# Nanobody mutations at the surface of ribosomal protein L14

The target was ribosomal protein L14 from Mesostigma viride, a component of the large ribosomal subunit.

Target sequence: MIPVGAVIKVIDNTGVRWVRCLKVLDRASRDGGSVGDRIVVSVLSSKPKEKLHIQKGEVKLALIVETKKELGRINGTRISFSQNGAVLLNAQGQILGTRILYPVTHELREKKLVKILSLAPSVV

Starting nanobody (VHH, 116 residues): QVQLVESGGGLVQPRGSLRLSCAASGFPHQEPYLSWYRQAPGKEREMVSTILWDGSYANYSDSVKGRFTISRDNAKNTVYLHMNSLKPEDTAVYYCNAESDYSDPWGQGTQVTVSS

Modelled complex:
């Protein structure tokens, strides 16, 4: 669960590095957001990118893709991420970037996040 | 579909004040937030201020913090930008927008000119 106020890593190629969760959409829950939830975020840190020009302080929509929560697999191994991860969306809810910069998990298929899988460098 | 119309711009003396309005029609509360941007001659568009329609959050760029205030009137579907202590560098066309990517539906904007 990602609570309001949490700092989240942006894992797409938009040039944004870190965002803060301002509001969780699609769920009337005060417990926070989970994978597949849309959130409203503010940009805390970004790299200069001439094409997108996403500035510190801008408010964007984002989609939660990865959380620190451990995932158990049938072979008895567990996988977890060191950080929560999100990708930015446009106002129509589509992914704003063109690539995901880090590996993602196969479990995204169960969340119907197949587009994320197609944009990632590897699926683990 | 939401349509946004900016108004309230004009010519003002330094240290003066103006109130800009962004009137929304259609389905304004489908958008979770609304932002003011500005573009000065020869410069790229920059964020000025953002407000969430539910009233839980507002922010400002460093260049306007302490001088500008964003507010909303949900009954009128209108967002205001109250600009105080205006400086010549605030001269720009001001736009309101509910989308925060480069895809356009930017409107015509409203011109604010702060004479020296």
């Amino acid at each position: 669960m990602i609570p309001v106020g949490a700092v989240i890593k942006v894992i797409d190629n938009t040039g944004v590095r870190w965002v803060r969760c301002l509001k969780v959409l699609d769920r009337a829950s005060r417990d926070g957001g989970s994978v597949g939830d849309r959130i409203v975020v503010s940009v805390l840190s970004s790299k200069p990118k001439e094409k997108l020009h996403i500035q510190k302080g801008e408010v964007k929509l984002a989609l939660i893709v990865e959380t620190k929560k451990e995932l158990g697999r049938i072979n008895g191994t567990r996988i977890s991420f060191s950080q929560n991860g999100a990708v930015l969306l446009n106002a129509q809810g589509q992914i704003l970037g063109t690539r995901i910069l880090y590996p993602v998990t196969h479990e995204l298929r169960e969340k119907k996040l197949v587009k994320i899988l197609s944009l990632a460098p590897s699926v683990v | 579909q939401v349509q946004l119309v900016e108004s309230g711009g004009g010519l003002v003396q330094p240290r003066g004040s103006l109130r800009l309005s962004c009137a929304a029609s259609g389905f304004p509360h489908q958008e979770p937030y609304l932002s003011w941007y500005r573009q000065a001659p020869g410069k790229e568009r920059e964020m000025v201020s953002t407000i969430l329609w539910d009233g839980s959050y507002a922010n400002y760029s460093d260049s306007v913090k302490g001088r500008f205030t964003i507010s909303r009137d949900n009954a009128k579907n209108t967002v205001y930008l109250h600009m105080n202590s205006l400086k010549p560098e605030d001269t720009a066309v001001y736009y309101c927008n509910a989308e925060s990517d480069y895809s356009d539906p930017w409107g015509q904007g409203t011109q604010v000119t702060v004479s020296s």

Residues are numbered sequentially along each chain, without an antibody numbering scheme. The site comprised target strand residues L22, K23, L25, R38, V40, S42 and G57 to L61, together with loop residues H53, Q55, A91 and Q92. Initially, the binder's CDR1 lay over the target's L25, V40 and V59 to L61, CDR2 faced L22, K23 and G57, and CDR3 reached H53, K60 and the loop around A91.

All structures and effects reported here were computed with a structural model and remain unverified predictions. Each candidate carried mutations in the binder and was compared with the parent sequence, the best design up to that point.

## The three CDRs across the site

The first candidate, L52I/Y57W, showed a large decrease in predicted affinity. In the parent's CDR2, L52 had rested against target K23 and Y57 against target L22, but the candidate could not be placed reliably on the target. The earlier branching of isoleucine or the larger ring of tryptophan may have spoiled the fit; the two effects could not be separated.

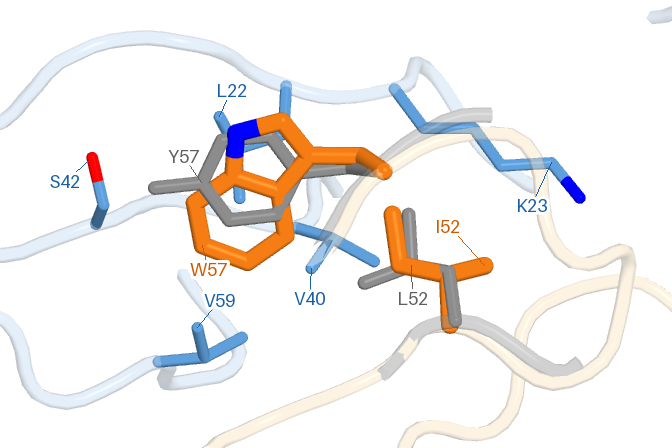
L52I/Y57W laid onto the parent's pose near target L22, K23, V40, S42 and V59, with old side chains in gray, new ones in orange and target residues in blue. These views use one predicted model apiece and draw its polar contacts as dashes; some don't hold up in repeat predictions, and the text doesn't count them.

Y33W/Y102G was a poorer predicted binder. Y33 in CDR1 had covered target V40, V59, K60 and L61 and hydrogen-bonded to the V59 backbone, while Y102 in CDR3 had lain against target H53 and bonded to its backbone. No dependable binding mode emerged. Tryptophan is bulkier than tyrosine and lacks its hydroxyl, and glycine has no side chain, so either mutation could have contributed.

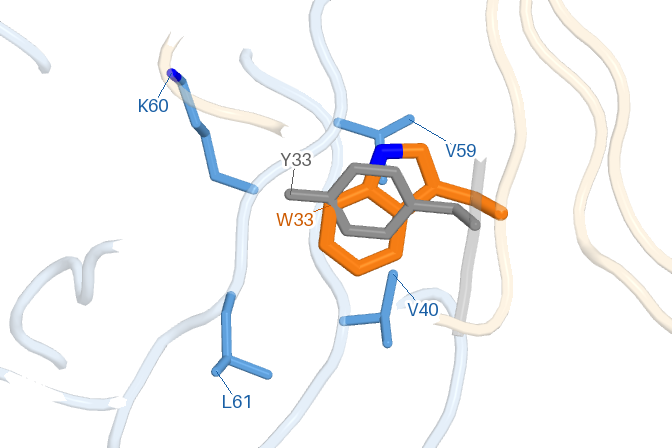
Y33W shown with target V40, V59, K60 and L61.

Predicted affinity decreased with D54M. This CDR2 aspartate had formed a salt bridge with target K23, which the uncharged methionine could not reproduce. The binder's position became uncertain, suggesting that the charge pair helped to locate it.

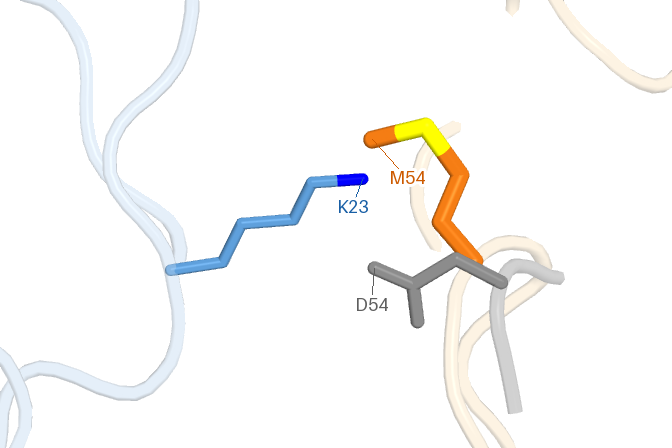
D54M laid onto the parent's pose beside target K23.

Y102G/S103A increased predicted affinity and became the parent sequence. Y102 gave up its interactions with target H53, neither new CDR3 residue made a persistent contact, and binder S100 no longer leaned against target K60. These losses did not explain the gain, although glycine may have allowed the loop a more comfortable conformation. The tolerance of G102 here pointed to Y33W as the likelier liability in the earlier pair.

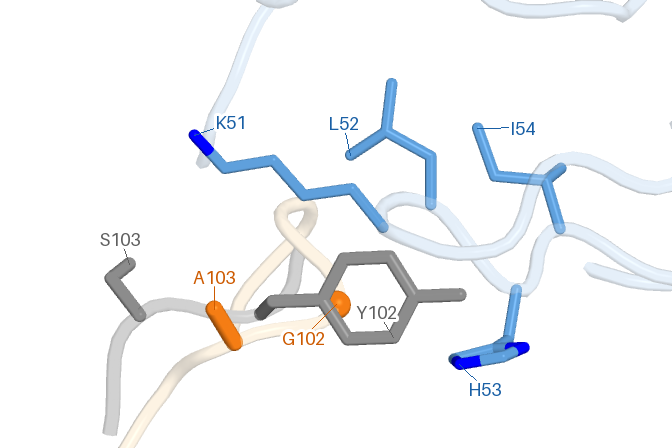
Y102G/S103A shown with target K51, L52, H53 and I54.

## CDR2 and the surface around K23

With D54G, predicted affinity fell sharply. Glycine removed both the salt bridge to target K23 and the side-chain atoms that had rested against it, and the model found no convincing arrangement of the complex. Added flexibility in CDR2 may have made this more costly than methionine.

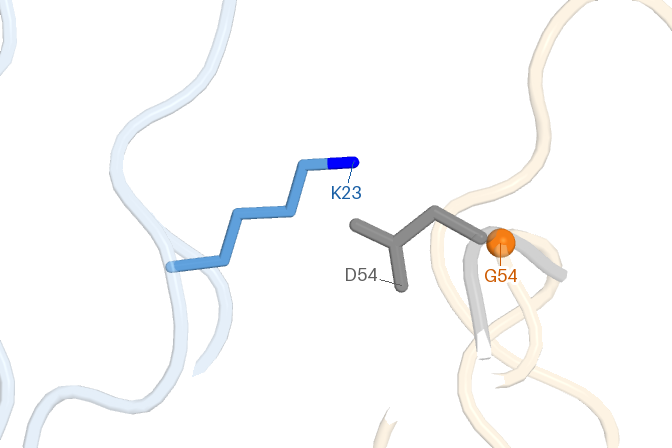
D54G laid onto the parent's pose beside target K23.

Y33G/D54I was a much poorer predicted binder. It removed the ring lying across target V40 and V59 to L61, along with the negative charge facing target K23. With both interactions unavailable, the binder had no well-defined position, though the share due to each mutation was unknown.

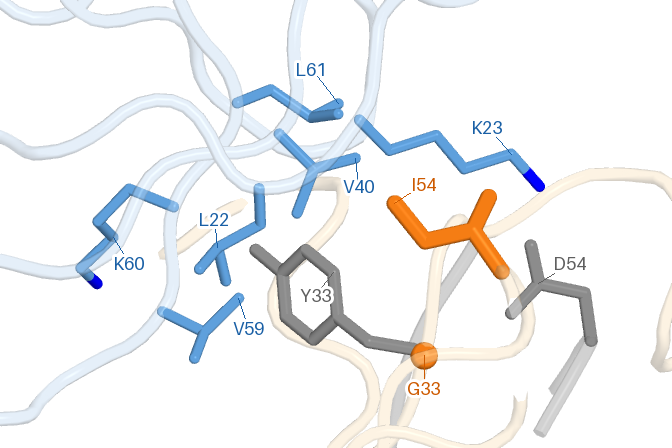
Y33G/D54I laid onto the parent's pose near target L22, K23, V40, V59, K60 and L61.

D54Y also lowered predicted affinity. Tyrosine can in principle pair its ring with a lysine or accept a hydrogen bond from it, but no reliable complex was obtained. The shared feature of the replacements at this position was the loss of the charge complementing target K23.

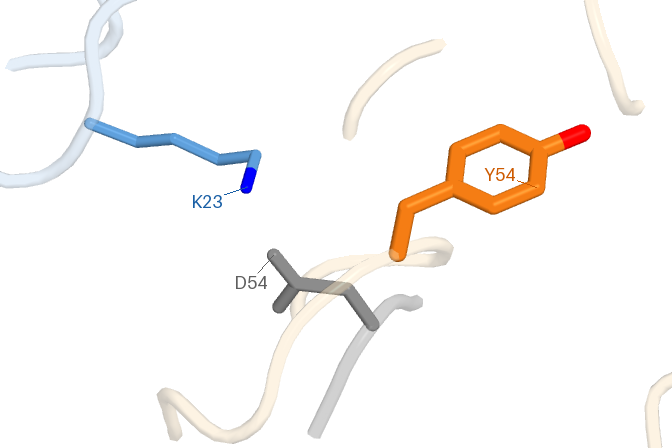
D54Y shown with target K23.

A large decrease in predicted affinity followed L52W. The leucine had sat against target K23, whereas the tryptophan candidate could not be docked with any certainty. Because both residues are hydrophobic, size or shape was the likely problem.

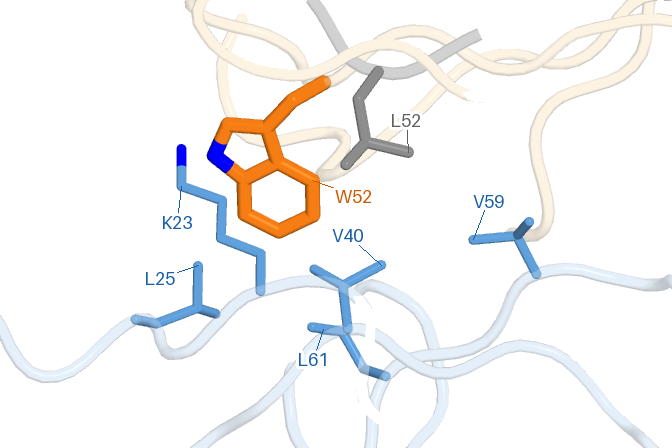
L52W shown with target K23, L25, V40, V59 and L61.

## CDR3 and its neighbouring loops

E99M was a better predicted binder and was carried forward. The CDR3 glutamate had hydrogen-bonded to target Q92, and methionine instead made a nonpolar contact with target A91. A flexible hydrophobic side chain probably suited this position better than a carboxylate, which is costly to withdraw from water.

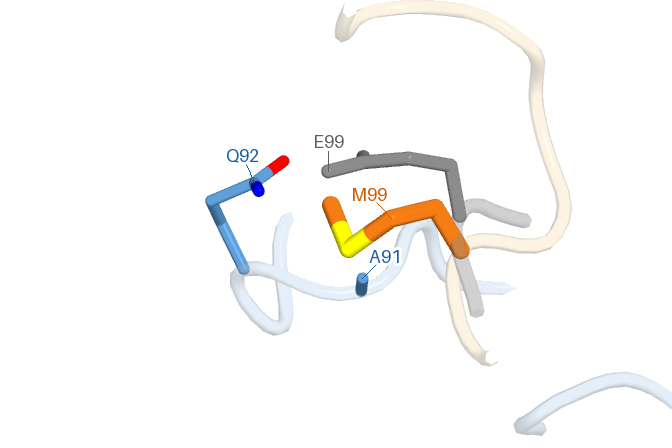
E99M shown with target A91 and Q92.

W53D left predicted affinity essentially unchanged and was not retained. The CDR2 tryptophan had made no lasting contact, while the aspartate formed a salt bridge with target K23. That lysine already had a partner in binder D54, which may explain why a further charge added little.

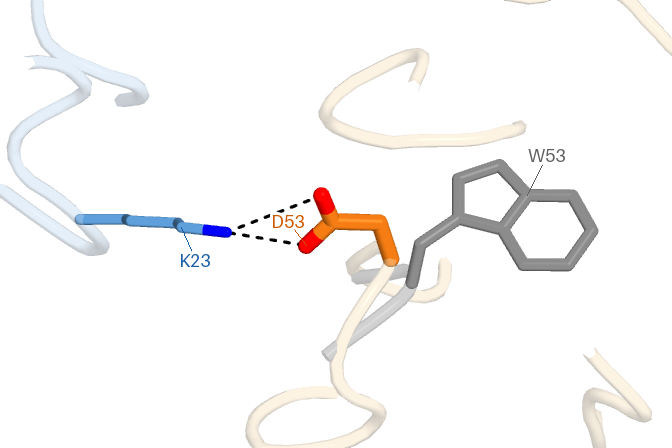
W53D shown with target K23.

Predicted affinity dropped steeply for L52Q/Y57R. In this parent, L52 touched target L22 and K23, and Y57 also lay against L22; the candidate's placement was unresolved. Polar side chains would cover this leucine poorly, and arginine would bring positive charge near K23, although neither explanation was tested alone.

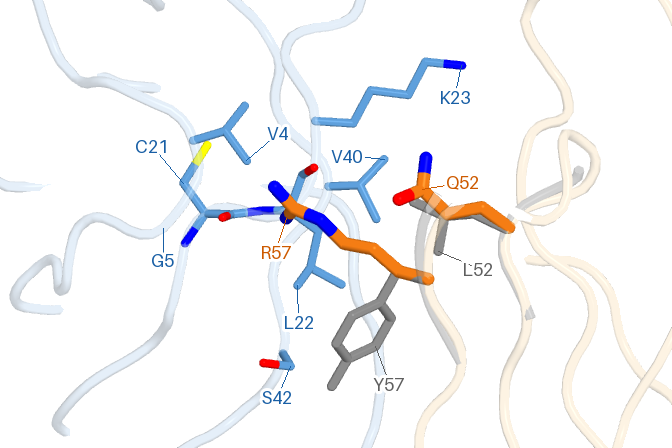
L52Q/Y57R laid onto the parent's pose near target V4, G5, C21, L22, K23, V40 and S42.

Y33V/S100R decreased predicted affinity. Valine kept contact with target V40 and V59 but lost the hydrogen bond to the V59 backbone. In CDR3, the bond from the S100 backbone to target K60 disappeared, and arginine only grazed target A91. Binder M99 gained contact with K60, but P32 left target V40 and the salt bridge from D54 to target K23 broke, suggesting a disturbance beyond the mutated positions.

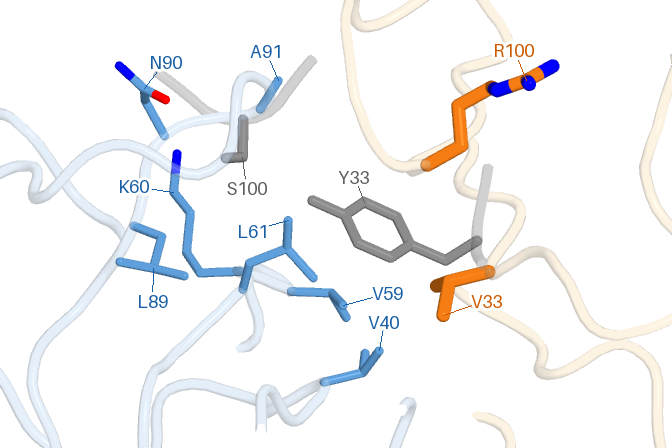
Y33V/S100R shown with target V40, V59, K60, L61, L89, N90 and A91.

D101E had no appreciable effect on predicted affinity, and the parent was kept. The CDR3 aspartate had rested against target N90, while the longer glutamate only brushed target K60. Both carry the same charge, and the position appeared to tolerate either length.

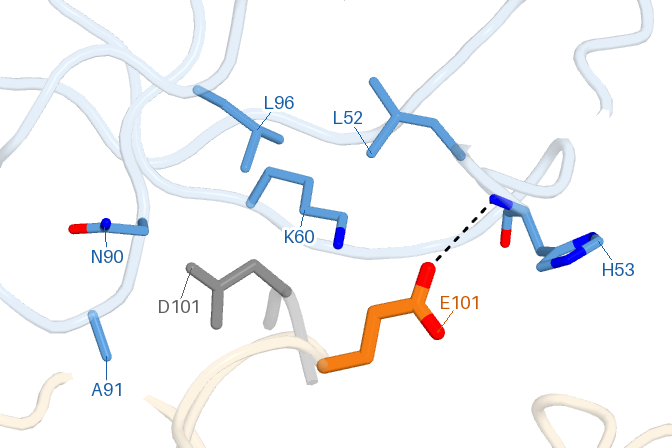
D101E shown with target L52, H53, K60, N90, A91 and L96.

## CDR1 and the surrounding contacts

P32L was about as good a predicted binder as its parent and was not adopted. The CDR1 proline had contacted target L25 and V40, whereas leucine engaged the target in no consistent way. The proline's contacts therefore seemed to contribute little.

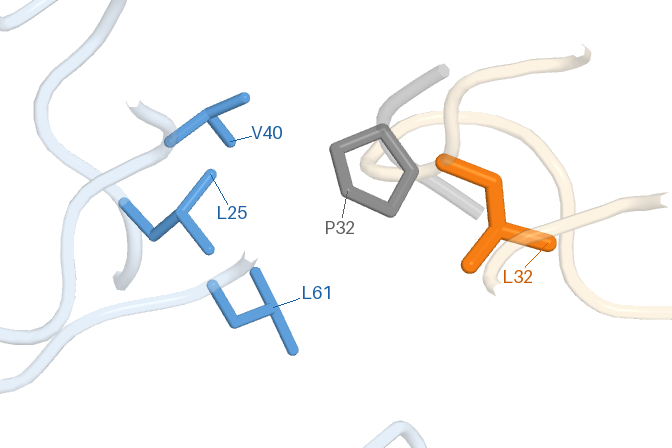
P32L shown with target L25, V40 and L61.

L52W/Y57I was a far poorer predicted binder. It replaced the CDR2 side chains covering target L22 and K23, and no trustworthy complex resulted. L52W had already been damaging alone, and a smaller residue at position 57 did not compensate for it.

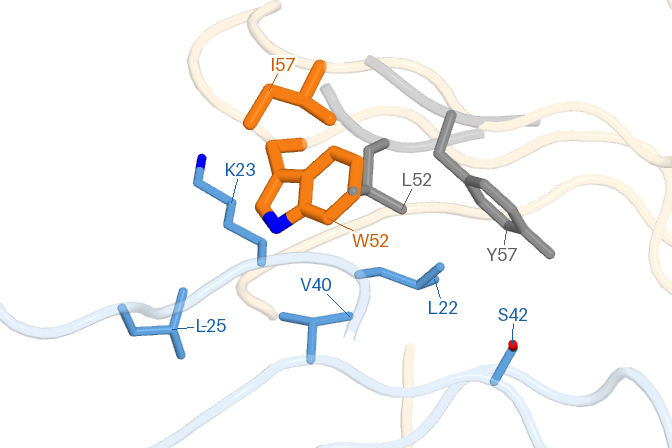
L52W/Y57I shown with target L22, K23, L25, V40 and S42.

Predicted affinity increased with P32Y, which entered the parent sequence. In place of the proline's contacts with target L25 and V40, tyrosine made only glancing contact with L25 and R38. Elsewhere, binder E44 hydrogen-bonded to target H53, the G102 backbone bonded to target Q92, and D104 settled against target A91. The gain may thus have come from a small adjustment of the whole interface, which leucine had apparently not produced.

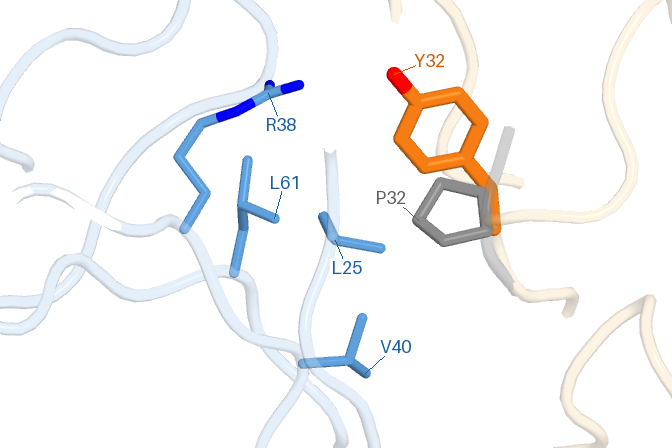
P32Y shown with target L25, R38, V40 and L61.

N59L caused a large decrease in predicted affinity. The CDR2 asparagine had hydrogen-bonded to the backbone of target G57. Leucine, similar in size but nonpolar, could not make that bond and only skimmed target L22, and the binder adopted a different orientation. The bond probably helped to hold the nanobody in register with the target strand.

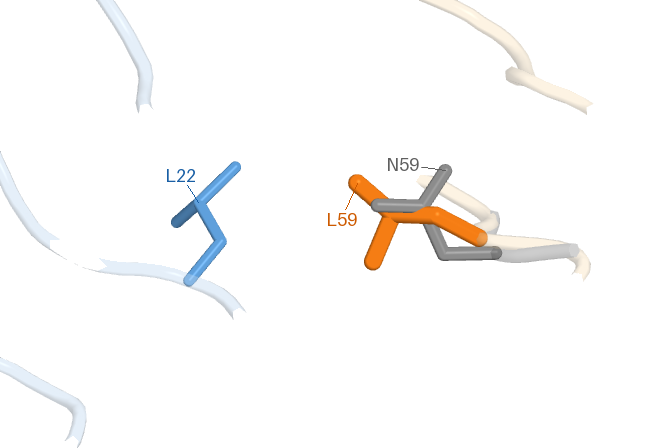
N59L near target L22, with the parent binder laid onto the new pose.

E31P/D104N was a better predicted binder and replaced the parent. In CDR1, E31 had made marginal contact with target K23 and L25, and proline made none that persisted. In CDR3, N104 touched target A91 more lightly than D104 had. The contacts did not account for the improvement; proline may have stiffened CDR1, but neither mutation was examined separately.

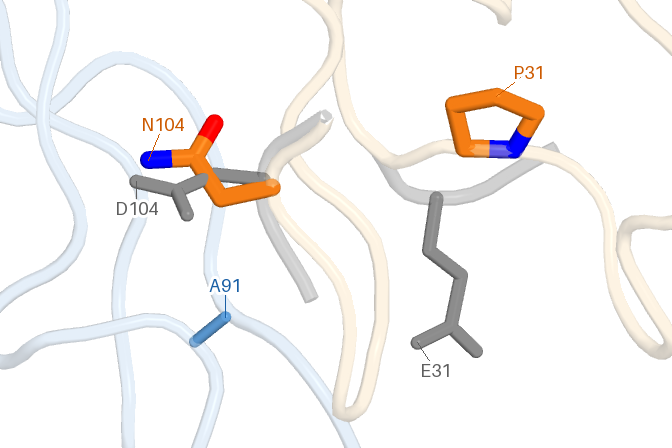
E31P/D104N near target A91, with the parent binder laid onto the new pose.

For Y33L/S100N, predicted affinity decreased greatly. Leucine retained contact with target V59 but lost V40, K60 and the backbone hydrogen bond. Position 100 remained only loosely associated with target A91, while binder L52 separated from target L22 and M99 from A91. The contact changes implicated the loss of the tyrosine, although S100N could also have contributed.

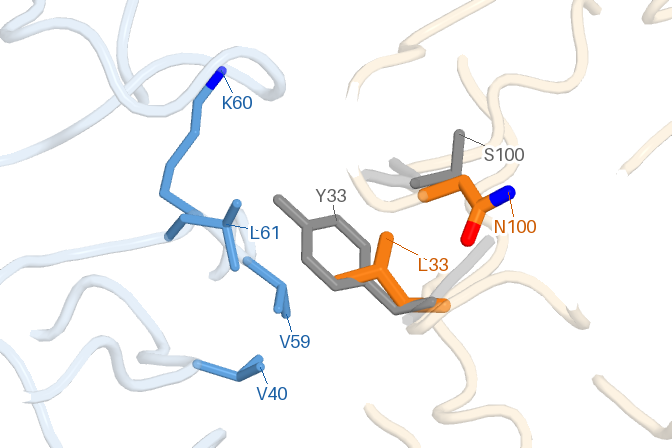
Y33L/S100N shown with target V40, V59, K60 and L61.

## The assembled interface

The best design combined E31P/P32Y/E99M/Y102G/S103A/D104N. It was a far better predicted binder than the starting nanobody, and its interface was modelled with confidence.

Final sequence: QVQLVESGGGLVQPRGSLRLSCAASGFPHQPYYLSWYRQAPGKEREMVSTILWDGSYANYSDSVKGRFTISRDNAKNTVYLHMNSLKPEDTAVYYCNAMSDGANPWGQGTQVTVSS

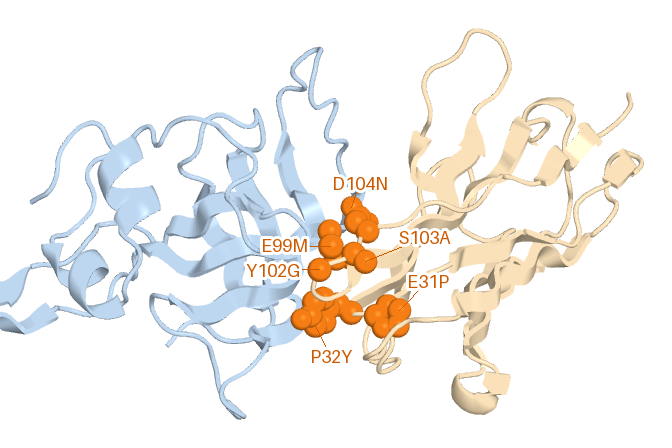
The final complex, with the target in pale blue, the binder in pale orange and side chains differing from the start as orange spheres.

The predictions favored a binder that covered the target's hydrophobic strand surface and hydrogen-bonded to its exposed backbone. Binder Y33 did both, lying over target V40, V59 and K60 and bonding to the V59 backbone, while N59 supplied a polar side chain for the backbone of target G57. Target K23 called for an acidic partner at binder position 54, and target L22 was covered by a medium-sized leucine at 52 and a tyrosine at 57. Framework residues Y37, R45 and M47, never varied, engaged target Q55, G57 and E58.

Toward the other side of the site, the predictions favored tyrosine at binder position 32, which finally lay against target L25 and L61 and hydrogen-bonded to R38, and hydrophobic methionine at 99, against target L61 and A91. Binder D101 formed a salt bridge with R38, and G102 used its backbone to bond with A91 and Q92.

The changes to avoid were an uncharged residue at binder position 54, tryptophan at 52 and leucine in place of N59. Every candidate that replaced Y33 or Y57 was also a poorer predicted binder, although each carried a second mutation, so the case for keeping these tyrosines was less direct.